# Reading the interface of a minibinder against a Caulobacteraceae DUF3298/DUF4163 protein

The target is a DUF3298/DUF4163 domain-containing protein from Caulobacteraceae, and the sequence here may be just one domain of it. Its site combines a largely acidic helix face, neighboring strands, a glycine-rich loop and a patch with several aromatic side chains.

Target sequence: MTSARMIKALLLAAAVAATLSACNRDKDKAAAPASAPATTVTETPASAGAPFTYSDKTPYANVELKLPEAVRGQPDLHVRLYAESVKDLKAFLEGAQADRTEAGGDQGMPAYESLITFDTPVETGKLFSLARSDYEFTGGAHGNTAYTGVLWDKAMKRPVTAAGLLKPGVALSALDGLLCTAVNAEKKKRDPQAETISLNPKDASGWSCPHAADTPIVLAPSTEPGKAGGLVFLVGPYQVGPYAEGSYQVPVPQAAIRSLLAPAYADEFAGAPVMPKG

The binder has 68 residues, arranged as two helices joined by a loop.

Starting binder: MTEEERIRKEMRELNKRKRKIDQIFSENGIDLEKLPGGTDRPELDELMEQLFEYNRELQRLKRELRAL

Modelled complex:
């Protein structure tokens, strides 16, 4: 539809050359404005309320945002996620440059990487949900992934907190036991000999179950169309096991939390969770 | 300094500590991406526990940043 027209093979030629007078004095180590000119592809207003992608490549870091097509139906959320994500990527670029400067301009440092993606769209009558993933590489053996849950009330056009899905006065800690059970079930599914972990921080395994208040939450897809099958807790790498185990995206069925759900949202939940192949 | 700037600076400092640990593992020929749980070398296992704690703290800081 629009991608070829929106990709103006814009290339950064002349601006870099135009700094020749300042850059010709760059035998001095004073300036580091010489990061390569960034090129972003921004869709025109006629094609979307906000772009679906953003990227910037510099000597210090490469950053990218990919928004899913599903946000097209939620234009206020789309604009919010784009602006928030790009702000984060620009701050990551600034941090990468600052780190290089603190290392004395060490040219042996690898370029950092940051990729923001959104997965697992779930839409109900009132709610829209996405799992945000931030992949970041800042040197070392590998990168790491952090999650953020996006919960959106479509009619009110505003975020919903995970606690807001529950009855007034019910804390997220009411979900801790269910979360721990779900984590252990997934660990045993992957390795039947896995040790059971607990909420006790003195667990001899060296791992403890996460608390729901500290764990990103999104809606689970359901066996029933237009409903959420429960909650999915997004447990990142290194939280309940070594990096080789990866992340633990674990479901808590709506049937197990039915009595805790806020009346405003209880009808958004039905059926059983369907976990996408990850 | 804003609260956001403070959080981001703290995250960068933790990432520097992780890089030092990653270098020690690399120098010992250990691929952290494929390591199933431990190294059977007490000094490296202690560093691995520090790495786990740094990653948990980074996750907490990311959540704190999103709450602003």
């Amino acid at each position: 539809m629009t991608s070829a027209r929106m990709i103006k093979a814009l290339l950064l030629a002349a601006a870099v050359a135009a700094t020749l007078s300042a850059c010709n004095r760059d035998k001095d180590k004073a300036a580091a404005p010489a990061s390569a000119p960034a090129t972003t592809v921004t869709e025109t207003p006629a094609s979307a309320g906000a772009p679906f992608t953003y990227s910037d490549k510099t000597p210090y870091a490469n950053v990218e945002l990919k928004l899913p097509e599903a946000v097209r139906g939620q234009p206020d959320l789309h604009v919010r996620l784009y602006a928030e994500s790009v702000k984060d990527l620009k701050a990551f670029l600034e941090g990468a440059q600052a780190d290089r400067t603190e290392a004395g301009g060490d040219q042996g440092m690898p370029a950092y990487e940051s990729l923001i993606t959104f997965d697992t769209p779930v839409e109900t009558g009132k709610l829209f949900s996405l799992a945000r993933s931030d992949y970041e590489f800042t040197g070392g053996a590998h990168g790491n992934t952090a999650y953020t849950g996006v919960l959106w009330d479509k009619a009110m056009k505003r975020p919903v907190t995970a606690a807001g899905l529950l009855k007034p006065g019910v804390a997220l800690s009411a979900l801790d036991g269910l979360l721990c059970t779900a984590v252990n079930a997934e660990k045993k599914k992957r390795d039947p000999q896995a040790e059971t972990i607990s909420l006790n921080p003195k667990d001899a395994s060296g791992w403890s179950c996460p608390h729901a208040a500290d764990t990103p939450i999104v809606l689970a897809p359901s066996t029933e169309p237009g409903k959420a099958g429960g909650l999915v807790f997004l447990v990142g790498p290194y939280q309940v096991g070594p990096y080789a185990e990866g992340s633990y995206q674990v479901p808590v069925p709506q049937a197990a939390i039915r009595s805790l759900l806020a009346p405003a949202y209880a009808d958004e939940f039905a059926g059983a969770p369907v976990m996408p192949k990850g | 300094m804003t609260e956001e700037e403070r959080i981001r600076k703290e995250m960068r400092e933790l990432n520097k500590r992780k890089r030092k640990i990653d270098q020690i593992f690399s120098e010992n020929g250990i691929d952290l991406e494929k390591l199933p749980g431990g190294t059977d070398r007490p000094e490296l296992d202690e560093l691995m526990e520090q790495l786990f704690e740094y990653n948990r703290e980074l996750q907490r800081l990311k959540r704190e940043l999103r709450a602003l």

All structures and binding effects described here come from computation, not from measurement. Each variant is made from the incumbent, the best design up to that point, and compared with it. Mutations are always in the binder.

## The binder loop and the aromatic patch

Following E33→A, the complex with the target is predicted to be more stable. This loop position rests against target H142 and Y243 as either glutamate or alanine. A methyl group seems sufficient for that contact, but the unchanged partners leave the gain unexplained. A33 is carried forward.

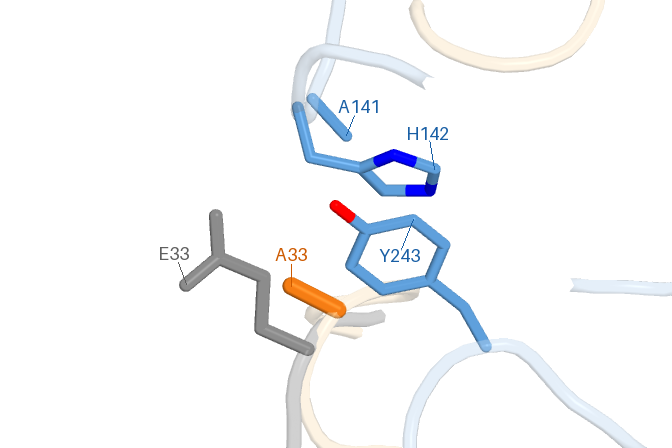
E33→A beside target A141, H142 and Y243, with the old side chain in gray, the new one in orange and target residues in blue. Dashes in these pictures mark polar contacts in a single prediction; the description keeps to bonds found in a majority of the models.

Together, R17→K and F52→V are expected to raise affinity for the target. Position 17, in helix 1, has no lasting target contact before or after. Position 52, in helix 2, lies against target W207 and Y238, and valine reaches both as phenylalanine does. A compact hydrophobic group may fit these rings more comfortably, though neither mutation is tested alone. Both join the incumbent.

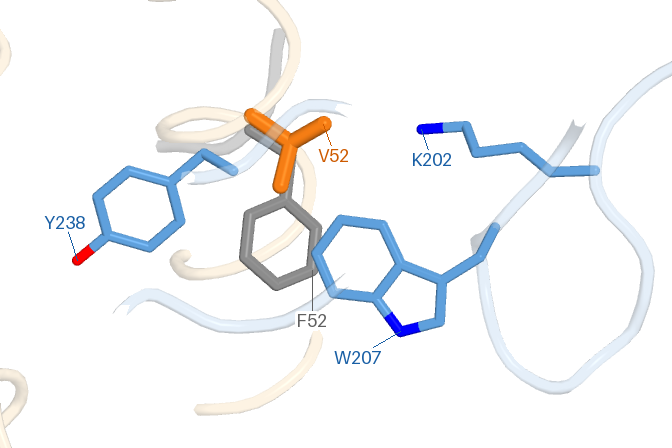
F52→V with target K202, W207 and Y238.

## Along the two helices

The computed effect of R8→G, V52→P and R63→Y on binding is strongly negative. In helix 1, G8 gives up arginine's salt bridge to target D88 and its packing against A91. In helix 2, P52 keeps target W207 but loses Y238. Y63 leans on target P216, whereas arginine holds D214 through packing, a salt bridge and a backbone hydrogen bond.

The binder also moves, separating its K16 from target D99 and its D22 from target G140 and the A141 backbone. Glycine and proline both tend to destabilize helices, so lost charge pairs and disturbed structure may share the blame. The incumbent stays.

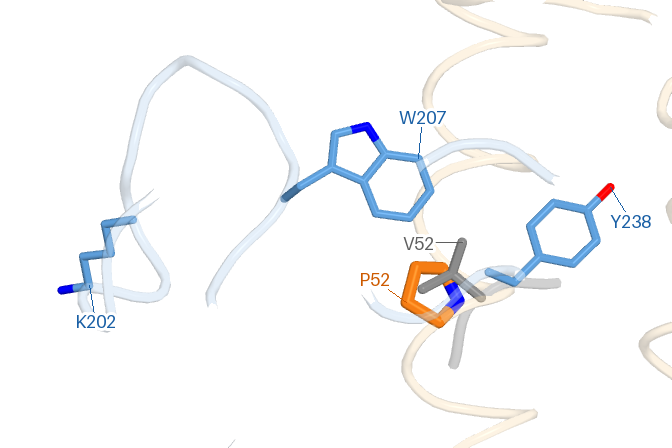
V52→P with target K202, W207 and Y238.

With K18→Q and K34→Q, the modelled binder appears to bind the target about as tightly. Position 18 in helix 1 only grazes target N144, and loop position 34 only grazes target A244, with either side chain. Neither lysine has a salt bridge to lose, which probably explains the indifference. The pair is not kept.

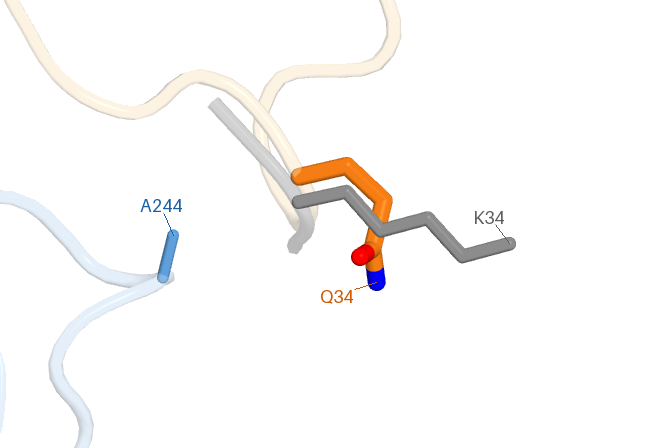
K34→Q near target A244.

The predicted affinity conferred by E4→I, R19→Y and L51→V trails that of the incumbent by a wide margin. Near the start of helix 1, isoleucine cannot reproduce E4's salt bridge to target K87. Further along, R19 hydrogen-bonds to target Y112 and the T138 backbone, while tyrosine merely lies against G139 and G140. In helix 2, V51 retains leucine's contact with target Y238.

The binder settles differently, with its R12 losing a salt bridge to target E102 and its K62 gaining packing against target D134. The missing polar bonds are a plausible cause, but their individual costs are unknown. All three mutations are dropped.

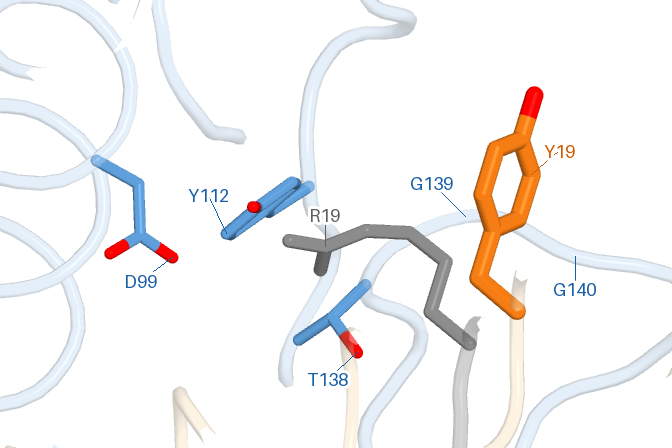
R19→Y among target D99, Y112, T138, G139 and G140.

For the R66→Q variant, the interface is predicted to bind essentially no differently. At the end of helix 2, arginine forms salt bridges with target E84 and D88 but also sits near the positively charged target R132. Glutamine hydrogen-bonds to both D88 and R132 and keeps the packing against T148, while binder K62 now lies close to R132. Losing attraction and repulsion together may roughly balance out. The incumbent retains R66.

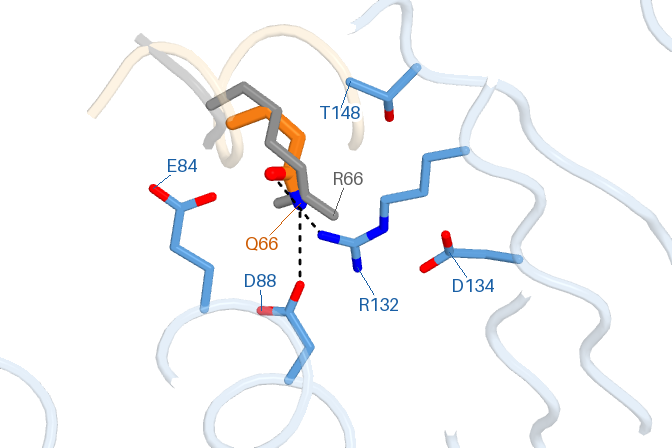
R66→Q with target E84, D88, R132, D134 and T148.

## The binder loop and the contacts flanking it

Following A33→E, the computed complex is about equally stable. The restored glutamate touches target H142 and Y243, just as alanine does. This reversal, now in the K17/V52 background, does not undo the earlier gain, so any preference for alanine is uncertain or depends on context. A33 remains.

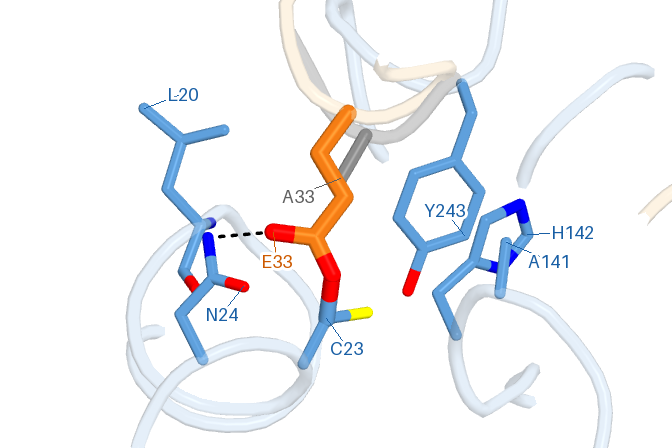
A33→E with target residues including A141, H142 and Y243.

P36→F is expected to leave affinity for the target largely intact. The loop proline skims target P242, A244 and E245, while phenylalanine makes firmer contact with A244 and E245. However, the binder repositions and its A33 loses target H142. One contact may simply be paying for another, and the mutation is not adopted.

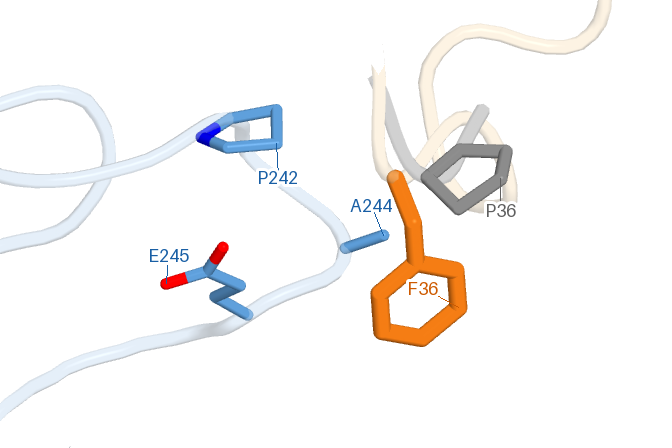
P36→F near target P242, A244 and E245, with the old binder overlaid on the new pose.

The predicted effect of K18→Q alone on binding is neutral. Both side chains only brush target N144, consistent with the earlier paired variant. The charge at this helix 1 position seems to matter little, and K18 stays.

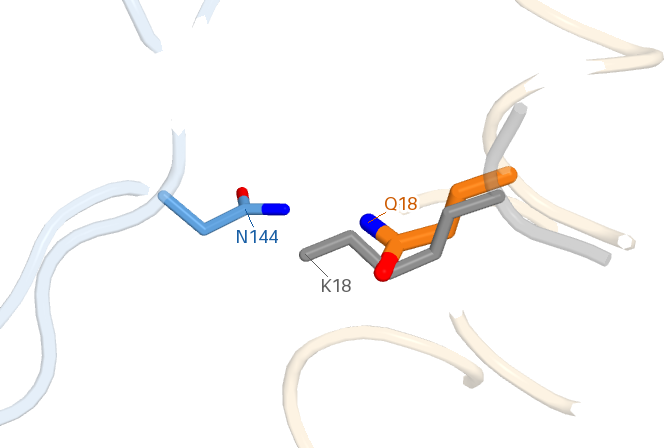
K18→Q next to target N144.

With Q59→D, the binder appears in the model to bind just about as tightly. In the incumbent, this helix 2 glutamine hydrogen-bonds to the backbone of target D214. The shorter aspartate bonds to target Q239 instead. The position seems able to find alternative polar partners, so swapping one for another may gain nothing. Q59 is retained.

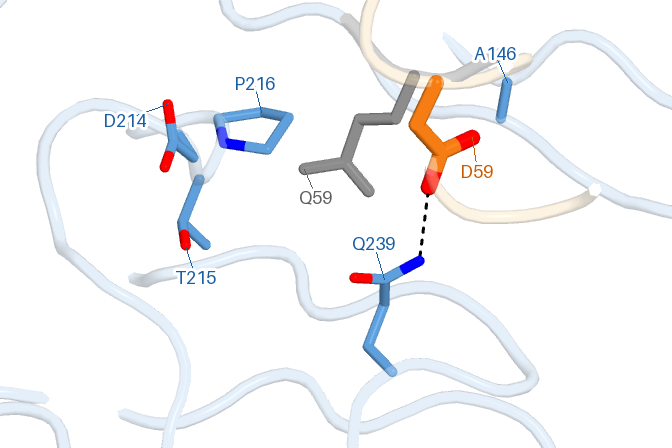
Q59→D with target A146, D214, T215, P216 and Q239.

The affinity computed for A33→G, L35→Y and R56→K roughly equals that of the incumbent. G33 loses the packing against target H142 and Y243 but forms a backbone-to-backbone hydrogen bond with A244, possibly helped by glycine's flexibility. Loop residue 35 goes from glancing contact with target P242 and A244 to P242 only. In helix 2, residue 56 likewise goes from skirting target S208 and Q239 to Q239 only. These look like an even trade and some peripheral changes, and none is kept.

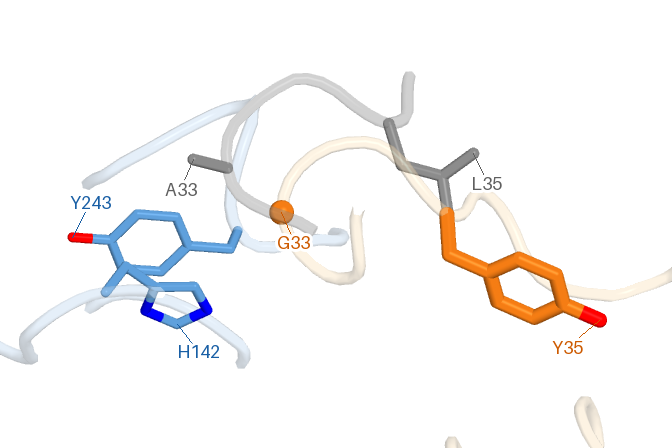
A33→G and L35→Y with target H142 and Y243.

## The target's strands, loops and acidic helix

For the variant combining P36→R, G38→P and K62→H, the interface is predicted to bind better. In the loop, R36 replaces proline's faint contacts with packing against target A244 and a hydrogen bond to its backbone. Position 38 has no persistent target contact either way, although proline could stiffen the loop.

In helix 2, K62 forms salt bridges with target D134 and E136. Histidine gives these up, keeps the contact with A146, nestles against D134 and hydrogen-bonds to T148. A compact polar ring may suit this strand surface, particularly with target R132 nearby.

Elsewhere, binder R12 loses its salt bridge to target E102, and binder E4 approaches the like-charged target D88. The gain comes despite these changes and cannot be assigned to one mutation. This variant becomes the incumbent.

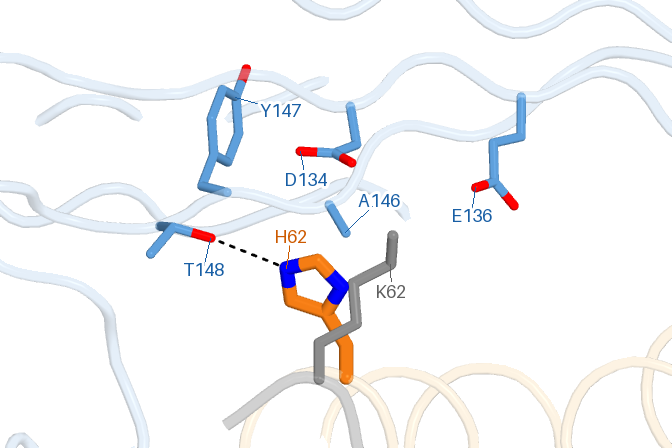
K62→H against target D134, E136, A146, Y147 and T148.

Following R19→E, R36→E and L51→G, the complex is predicted to be less stable. E19 still engages the glycine-rich target loop, hydrogen-bonding to T138 and the G139 backbone and lying along T138 to G140, but it loses Y112. E36 lacks arginine's hydrogen bond to target A244 and hardly reaches that residue or P242. G51 has no side chain to offer target Y238.

Binder V52 picks up Y238, and the hydrogen bond to target N144 passes from binder N55 to K18, while binder L32 loses target A141. Reduced packing and extra negative charge facing an acidic site could both contribute. The incumbent is unchanged.

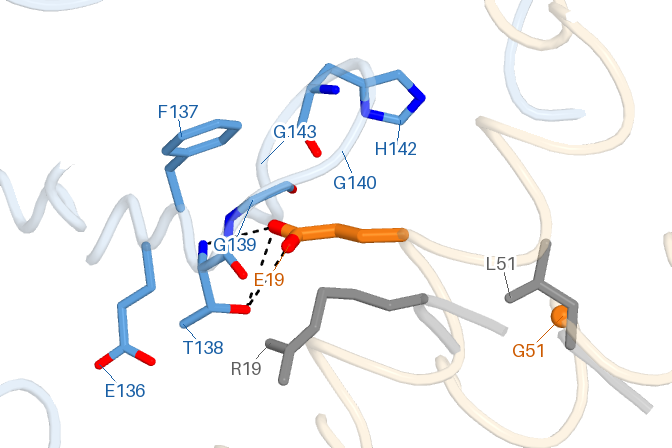
R19→E and L51→G, with target residues including E136, T138, G139, G140 and H142.

As a set, R8→K, L35→I and R66→E are expected to lower affinity for the target sharply. K8 preserves the salt bridge to target D88 but not the packing against A91. I35 stays at the fringe of target P242 and A244, like leucine. E66 keeps target T148 but loses the salt bridge to D88.

The binder shifts, and its L32 and A33 lose target A141 and H142. Binder R19 gains packing against target T138, R63 bonds to the target A213 backbone, and E13 moves away from the like-charged target E102, without rescuing the result. Since glutamine is tolerated at 66, placing a negative charge near D88 is a likelier problem than removing the positive one, though this mutation is not isolated. The set is discarded.

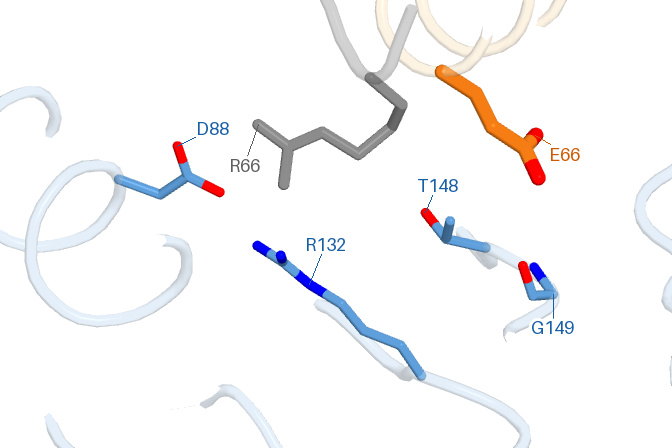
R66→E with target D88, R132, T148 and G149.

## The complex as a whole

The best design carries E33→A, R17→K, F52→V, P36→R, G38→P and K62→H. It is predicted to bind far better than the starting binder, and its interface is modelled with confidence.

Final binder: MTEEERIRKEMRELNKKKRKIDQIFSENGIDLAKLRGPTDRPELDELMEQLVEYNRELQRLHRELRAL

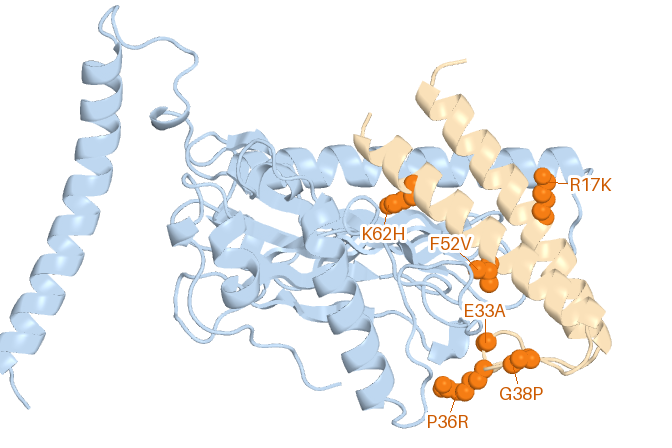
The final complex, with the target in pale blue, the binder in pale orange and side chains that differ from the start as orange spheres.

## What the target wants from a binder

On helix 1, the predictions favor long, positive side chains facing the acidic target helix: R8 at D88 and A91, R12 at D99, and K16 at D99 and E102. Binder E4 complements target K87. Binder R19 bonds to target Y112 and the T138 backbone, while D22 bonds to the target A141 backbone. Positions 12, 16 and 22 are never mutated, so their case rests on contacts alone.

On helix 2, the favored arrangement puts hydrophobic L51 and V52 against target Y238 and W207, polar N55 at target N144, H62 on the target strands and R63 at target D214. Position 59 accepts glutamine or aspartate, and 66 accepts arginine or glutamine. In the loop, L32 covers target A141 and R36 reaches the target A244 backbone, while position 33 is permissive.

The predictions argue against glycine or proline at helical contact positions, replacing the arginines at 8, 19 and 63, and glutamate at 36 or 66. Each of these warnings comes from combined mutations, so it is firmer as a pattern than as a verdict on any single residue.